# Mutating a minibinder against a bacterial metallopeptidase family protein

The target is a metallopeptidase family protein from bacteria.

Target sequence: MNRTGFEKLVDQAIRELPREFRKKLSNVVVMVEASPSDELLDELEVPPGDTLFGLYEGTPLTERGFESPLYPDRIRIFQDPIEEECENEDEIKEEIKTTIVHEVAHFFGLDDDYLETLGY

Starting binder sequence: QTLDYEVVAEDPDEFLAQVFEAAVEAGLEARRRGRPYTVRAKRLPRREGGRRMFVARLRLTPQ

All structures here are computational predictions, and every outcome is computed from the modelled interface rather than measured.

## Alanine 41 to valine and leucine 44 to aspartate

The binder is modified through two mutations in its second strand, alanine 41 to valine and leucine 44 to aspartate, and its predicted affinity falls sharply.

In the starting design, Ala41 forms a backbone hydrogen bond with target Tyr56 and rests against that residue and His106, while binder Leu44 touches target Leu52. The mutant cannot be placed reliably on the target. Valine may crowd a tight site, or aspartate may be unwelcome beside a hydrophobic residue, but the effects cannot be separated. The starting design remains our baseline, the best design so far.

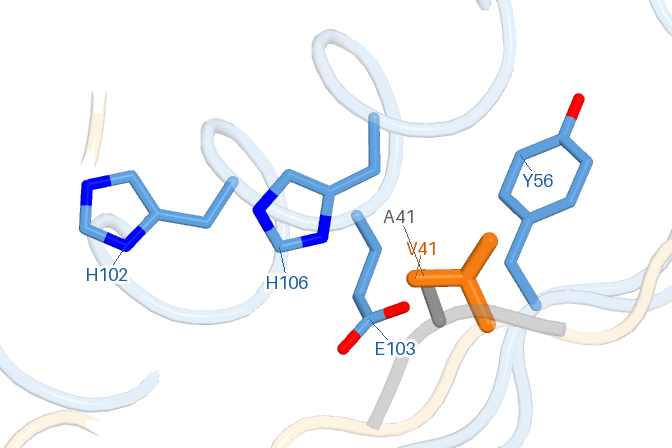
Alanine 41 to valine near target Tyr56 and His106, with the old side chain in gray, the new one in orange and target residues in blue. The close-ups each come from a single predicted structure, whose polar contacts are dashed; the text follows the consensus of the predictions, so the two can differ.

## Valine 24 to isoleucine and arginine 43 to leucine

The mutant carrying valine 24 to isoleucine and arginine 43 to leucine is expected to bind far less avidly than the baseline.

Val24, in the binder's helix, lies against target Leu115 and Tyr120. Arg43, in the second strand, pairs its backbone with target Phe53 and Gly54 and forms a salt bridge with Glu95. Leucine cannot make that bridge, and isoleucine adds bulk, but no dependable bound arrangement emerges to show whether either matters. Both mutations are dropped.

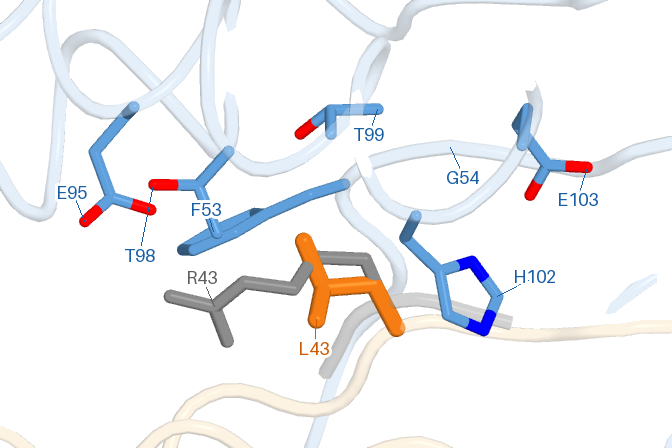
Arginine 43 to leucine, with target Phe53, Gly54, Glu95 and Thr99.

## Proline 45 to methionine

Owing to the mutation of proline 45 to methionine, the modelled complex strengthens greatly.

Pro45, in the second strand, touches target Thr51, Leu52, Phe53 and Glu85, but proline has no amide hydrogen to donate. Met45 keeps these contacts except Leu52 and adds a backbone hydrogen bond with target Thr51. The gain probably comes from extending the strand pairing between the proteins, so it may owe more to removing proline than to adding methionine. This design becomes the baseline.

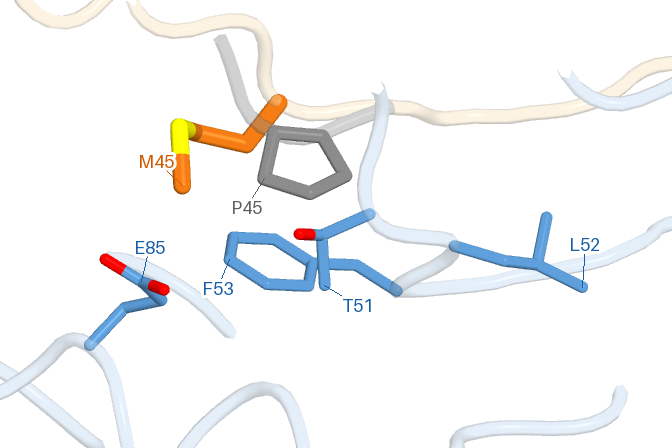
Proline 45 to methionine, with target Thr51, Leu52, Phe53 and Glu85.

## Arginine 43 to tyrosine

The next modification is arginine 43 to tyrosine, and the binder's predicted affinity drops steeply.

In the baseline, Arg43 lies along target Phe53, Gly54, Thr99 and His102 and pairs its charge with Glu95. Tyrosine replaces a flexible cation with a neutral ring. The mutant's position on the target is too uncertain for contacts to explain the result, which tells us only about tyrosine in this particular sequence. The baseline stands.

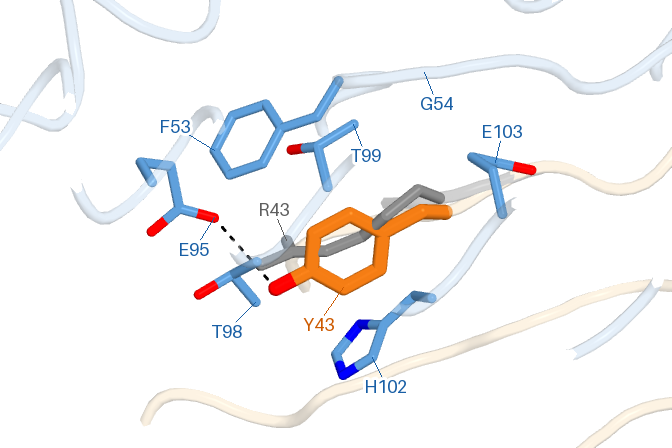
Arginine 43 to tyrosine, with target Phe53, Glu95, Thr99 and His102.

## Phenylalanine 15 to tyrosine and alanine 56 to leucine

With phenylalanine 15 to tyrosine and alanine 56 to leucine, the design is predicted to bind less avidly than the baseline.

Helix residue Phe15 touches target Thr98 and His102, whereas Tyr15 keeps only His102. Ala56, in the third strand, also touches that histidine, but Leu56 finds no lasting partner. Binder Leu16 and Val19 lose contact with it too. Extra bulk may disturb the fit around target His102, though either mutation could be responsible. Neither is kept.

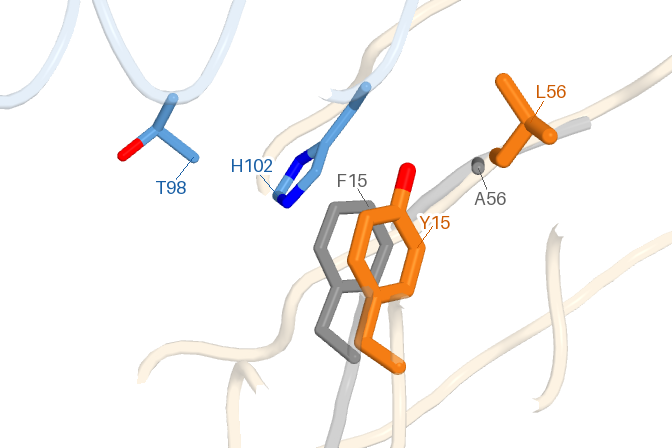
Phenylalanine 15 to tyrosine and alanine 56 to leucine, with target Thr98 and His102.

## Lysine 42 to alanine

As a result of changing lysine 42 to alanine, the predicted complex strengthens.

Lys42, in the second strand, hydrogen bonds to the backbone of target Leu44 and lies against that residue and Leu52. Ala42 only grazes target Leu52, Gly54, Leu55 and Glu103. Helix contacts shift as well, with binder Phe20 reaching target Tyr114 and binder Ala23 reaching target His106. Perhaps holding a long, charged side chain among leucines costs more than its contacts repay. Ala42 joins the baseline.

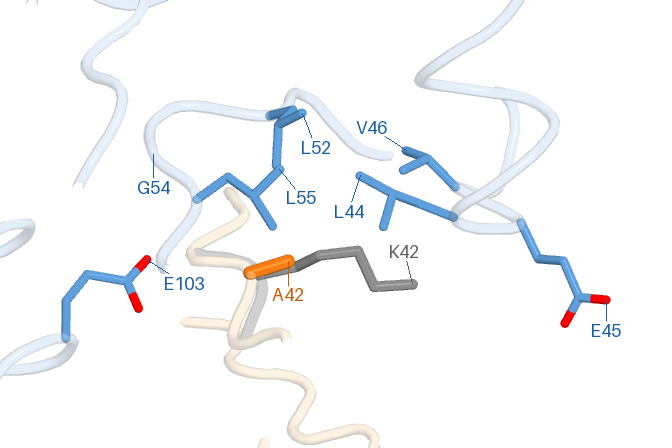
Lysine 42 to alanine, with target Leu44, Leu52, Gly54 and Leu55.

## Arginine 40 to lysine

The binder is altered by changing arginine 40 to lysine, and its computed affinity holds about steady.

Both side chains form salt bridges from the second strand to target Glu43 and Glu57. This acidic pair seems satisfied by either positive group. With no clear gain, the baseline keeps Arg40.

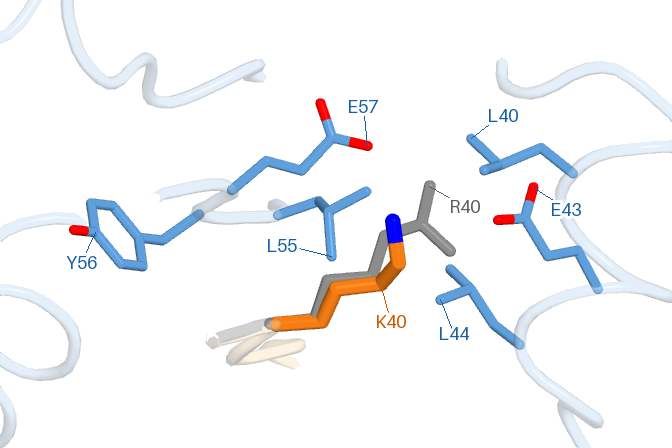
Arginine 40 to lysine, with target Glu43, Leu44 and Glu57.

## Leucine 44 to phenylalanine and arginine 52 to glutamate

The mutant combining leucine 44 to phenylalanine with arginine 52 to glutamate is expected to bind much less avidly than the baseline.

Binder Phe44 retains the leucine's contacts with target Val46, Thr51 and Leu52 and adds Asp50. In the third strand, Arg52 forms a salt bridge with target Glu95 and a hydrogen bond to the backbone of Glu85, and Glu52 loses both. Reversing a charge beside acidic residues is the likelier cause, although this design does not isolate it. Both mutations are discarded.

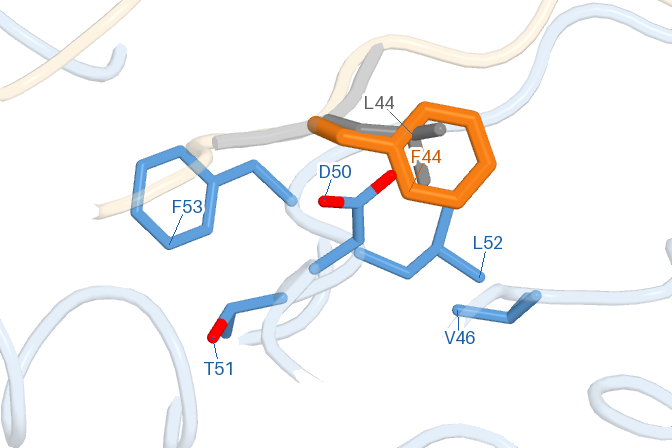
Leucine 44 to phenylalanine, with target Val46, Asp50, Thr51 and Leu52.

## Alanine 23 to isoleucine

Owing to the mutation of alanine 23 to isoleucine, the modelled complex weakens.

Ala23 sits where the binder's helix meets target His106 and Gly109. Ile23 also reaches target Ala105 and Leu110, but binder Leu28 loses target Leu115 and binder Val39 loses target Leu110. The branched side chain may act as a wedge, gaining local contacts at the expense of the wider fit. Ala23 stays.

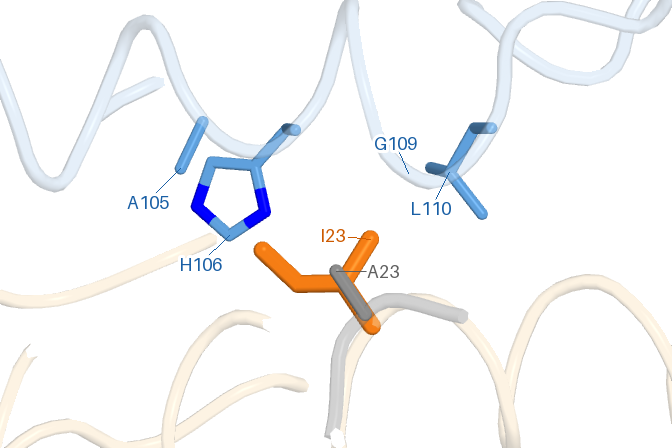
Alanine 23 to isoleucine, with target Ala105, His106, Gly109 and Leu110.

## Arginine 43 to tyrosine and alanine 56 to serine

The binder is modified through arginine 43 to tyrosine and alanine 56 to serine, and its predicted affinity rises.

Tyr43 preserves the backbone pairing with target Phe53 and Gly54, trades the Glu95 salt bridge for a hydrogen bond, and extends its packing to Thr98 and His102. Binder Ala56 has no stable partner in the baseline, whereas Ser56 hydrogen bonds to target His102.

Recall that the same tyrosine fares badly in the earlier design. It now has both Ala42 and Ser56 for company, and either could account for the difference: a mutation's effect depends on its surroundings. Both mutations enter the baseline.

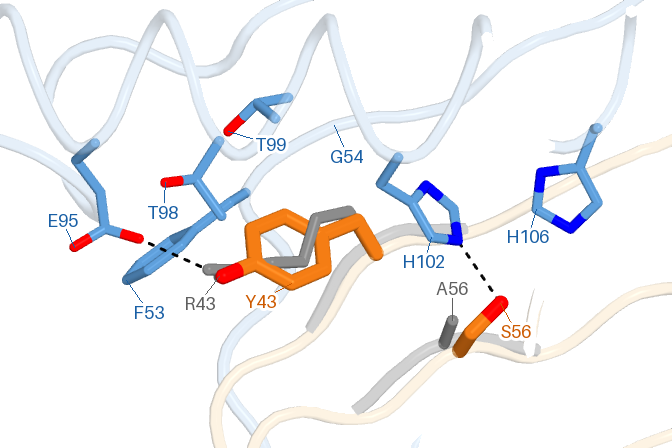
Arginine 43 to tyrosine and alanine 56 to serine, with target Phe53, Glu95, Thr98 and His102.

## Tyrosine 43 to glutamine

The tyrosine 43 to glutamine mutant is predicted to bind about as avidly as the baseline.

Gln43 keeps the backbone bonds to target Phe53 and Gly54 and touches Thr99, His102 and Glu103, but gives up the hydrogen bond to Glu95. In this setting, neither that bond nor the aromatic ring appears essential. The baseline retains Tyr43.

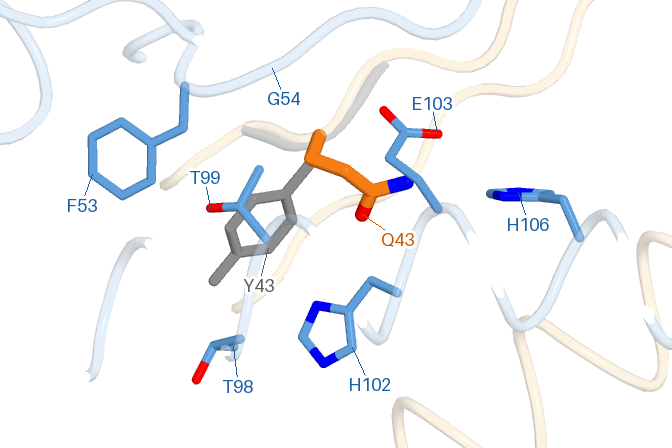
Tyrosine 43 to glutamine, with target Phe53, Thr99, His102 and Glu103.

## Alanine 23 to threonine and methionine 45 to glutamate

With alanine 23 to threonine and methionine 45 to glutamate, the computed complex weakens.

Thr23 adds a hydrogen bond to target His106, but binder Val19 and Leu58 lose contact with that histidine. Binder Glu45 keeps the backbone bond to target Thr51 while bringing a negative charge close to target Glu85. Crowding, repulsion or both could explain the loss, and neither mutation is carried forward.

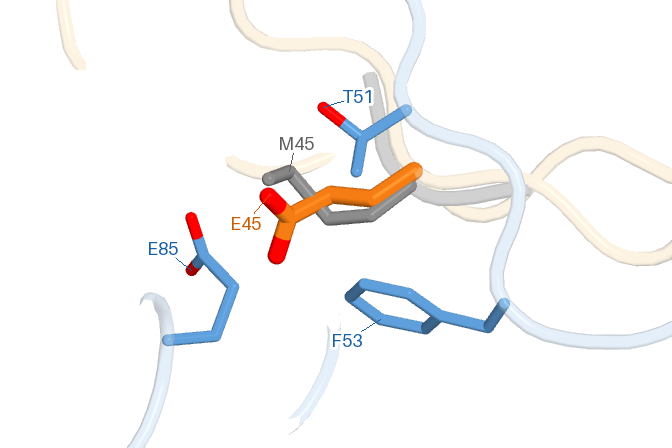
Methionine 45 to glutamate, with target Thr51, Phe53 and Glu85.

## Glutamine 63 to serine

The binder's last residue is changed, glutamine 63 to serine, and predicted affinity stays roughly level.

Gln63 only brushes target Thr59, and Ser63 makes no persistent contact. This loop position probably contributes little, and the baseline is unchanged.

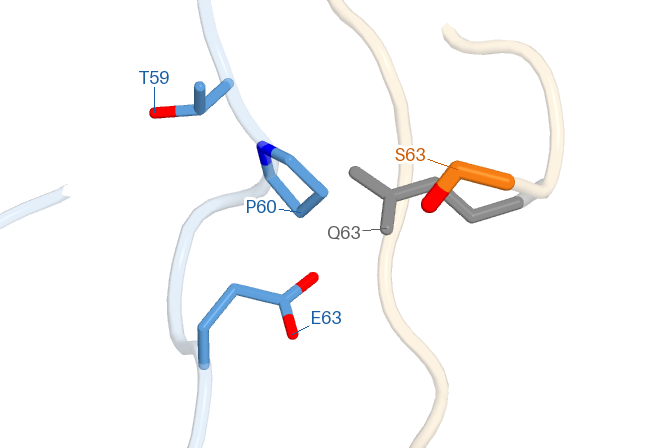
Glutamine 63 to serine, with target Thr59, Pro60 and Glu63.

## Arginine 31 to histidine

The arginine 31 to histidine mutant is expected to bind much as the baseline does.

Helix residue Arg31 forms a salt bridge with target Asp112 and lies against Leu115 and Glu116. His31 instead hydrogen bonds to target Asp112 and touches Tyr120. One set of interactions seems to compensate for the other, and Arg31 is kept.

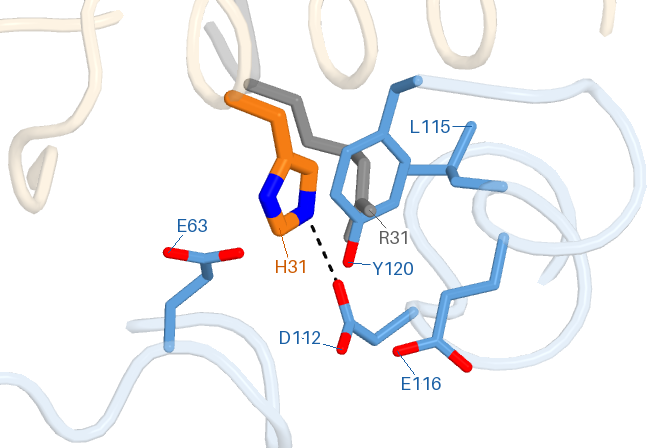
Arginine 31 to histidine, with target Asp112, Leu115, Glu116 and Tyr120.

## Arginine 52 to tyrosine

Owing to the mutation of arginine 52 to tyrosine, the modelled complex weakens severely.

The salt bridge to target Glu95 disappears, and Tyr52 makes only glancing contact with target Phe53 and Glu95. Here the binder loses Arg52 with no accompanying mutation. Together with the earlier glutamate variant, this suggests that a positive partner for target Glu95 matters at this position. Arg52 stays.

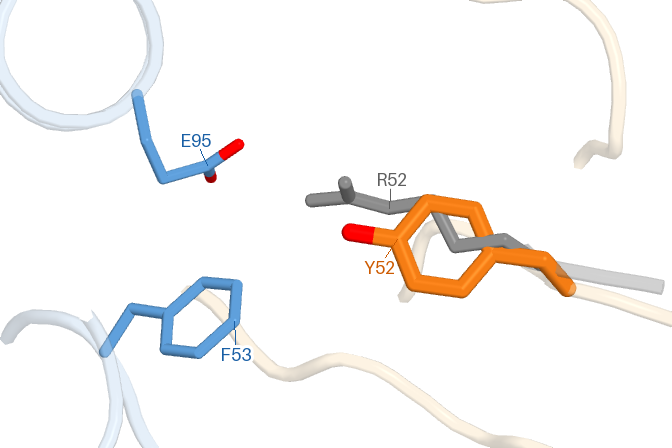
Arginine 52 to tyrosine, with target Phe53 and Glu95.

## Arginine 46 to lysine

When the binder is modified by arginine 46 to lysine, its computed affinity falls.

Arg46, in the second strand, forms a salt bridge with target Asp50. Lys46 still touches that aspartate but makes no bridge, and binder Leu44 loses target Asp50 and Thr51. Arginine's longer reach and broader charged group may be needed here, unlike at binder position 40. The mutation is dropped.

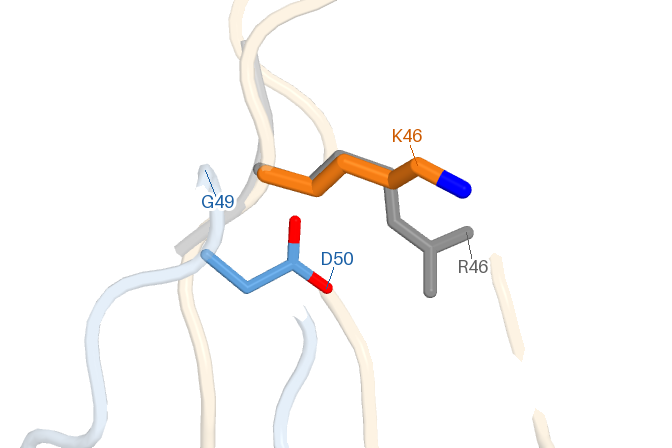
Arginine 46 to lysine, with target Gly49 and Asp50.

## Leucine 44 to histidine

The leucine 44 to histidine mutant is predicted to bind less avidly than the baseline.

Binder Leu44 nestles among target Val46, Asp50, Thr51 and Leu52. His44 exchanges target Val46 for Phe53 and hydrogen bonds to the backbone of Thr51, while binder Met45 loses its own backbone bond to that threonine. The histidine may therefore compete with the strand pairing. The baseline keeps leucine.

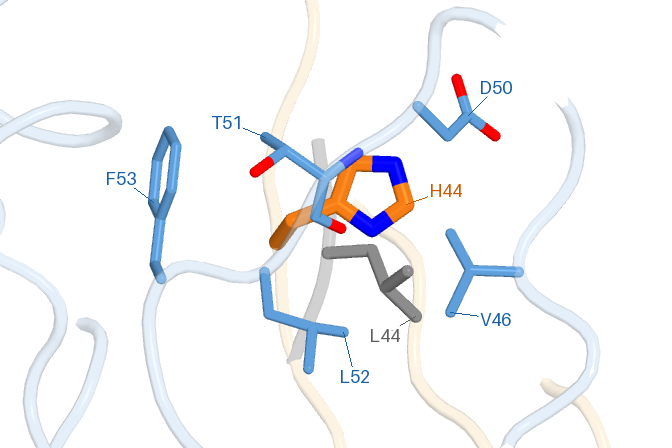
Leucine 44 to histidine, with target Val46, Thr51, Leu52 and Phe53.

## Tyrosine 37 to asparagine

On changing tyrosine 37 to asparagine, the predicted complex becomes far weaker.

Tyr37, in the second strand, scarcely meets target Thr59, and Asn37 only skims target Gly58, Thr59 and Pro60, so direct contacts do not explain the loss. Farther away, binder Val19 loses target His106, and binder Phe20 shifts from target Gly109 and Tyr114 to Ala105. The ring may help position the binder's own helix, though this is conjecture. Tyr37 is retained.

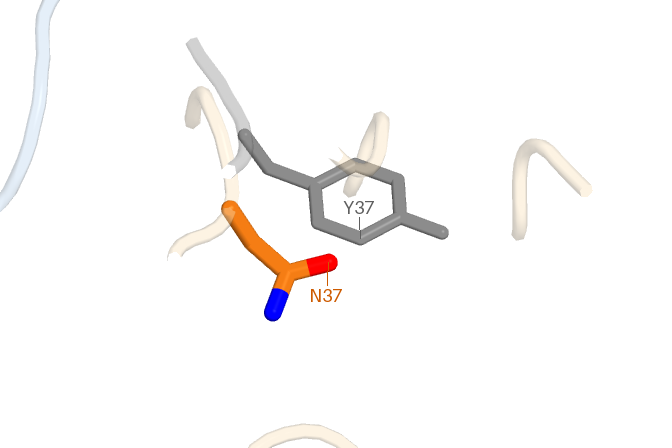
Tyrosine 37 to asparagine, with no target residue near enough to be drawn.

## The resulting design and what the target wants

The best design overall carries lysine 42 to alanine, arginine 43 to tyrosine, proline 45 to methionine and alanine 56 to serine. It is predicted to bind far better than the starting design, and its interface is modelled with confidence.

Final binder sequence: QTLDYEVVAEDPDEFLAQVFEAAVEAGLEARRRGRPYTVRAAYLMRREGGRRMFVSRLRLTPQ

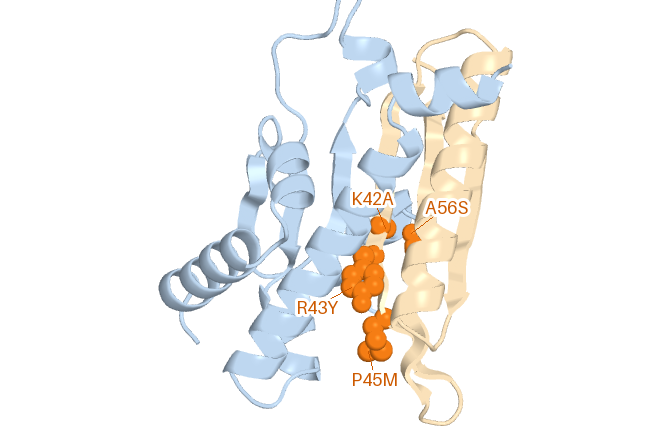
The whole final complex, with the target in pale blue, the binder in pale orange and the side chains that differ from the start as orange spheres.

The predictions favor a binder whose second strand pairs with the target's backbone, running from binder Val39 through Ala41 and Tyr43 to Met45. Along this strand they favor alanine over lysine at 42, tyrosine or glutamine at 43 when Ala42 and Ser56 are present, and leucine at 44. Position 45 appears to need a free backbone amide, and probably no negative charge.

They also favor positive side chains facing the target's acidic residues, especially binder Arg52 at target Glu95 and binder Arg46 at target Asp50. Binder position 40 accepts arginine or lysine, and position 31 accepts arginine or histidine.

The binder's helix supplies hydrophobic packing through Phe15, Leu16, Val19, Phe20, Val24 and Leu28. Near target His102 and His106, the favored designs keep small residues, namely binder Ala23, Ala41 and Ser56. The predictions argue against adding bulk there, disrupting the backbone pairing, or replacing binder Tyr37 with a small polar residue merely because it makes little contact with the target.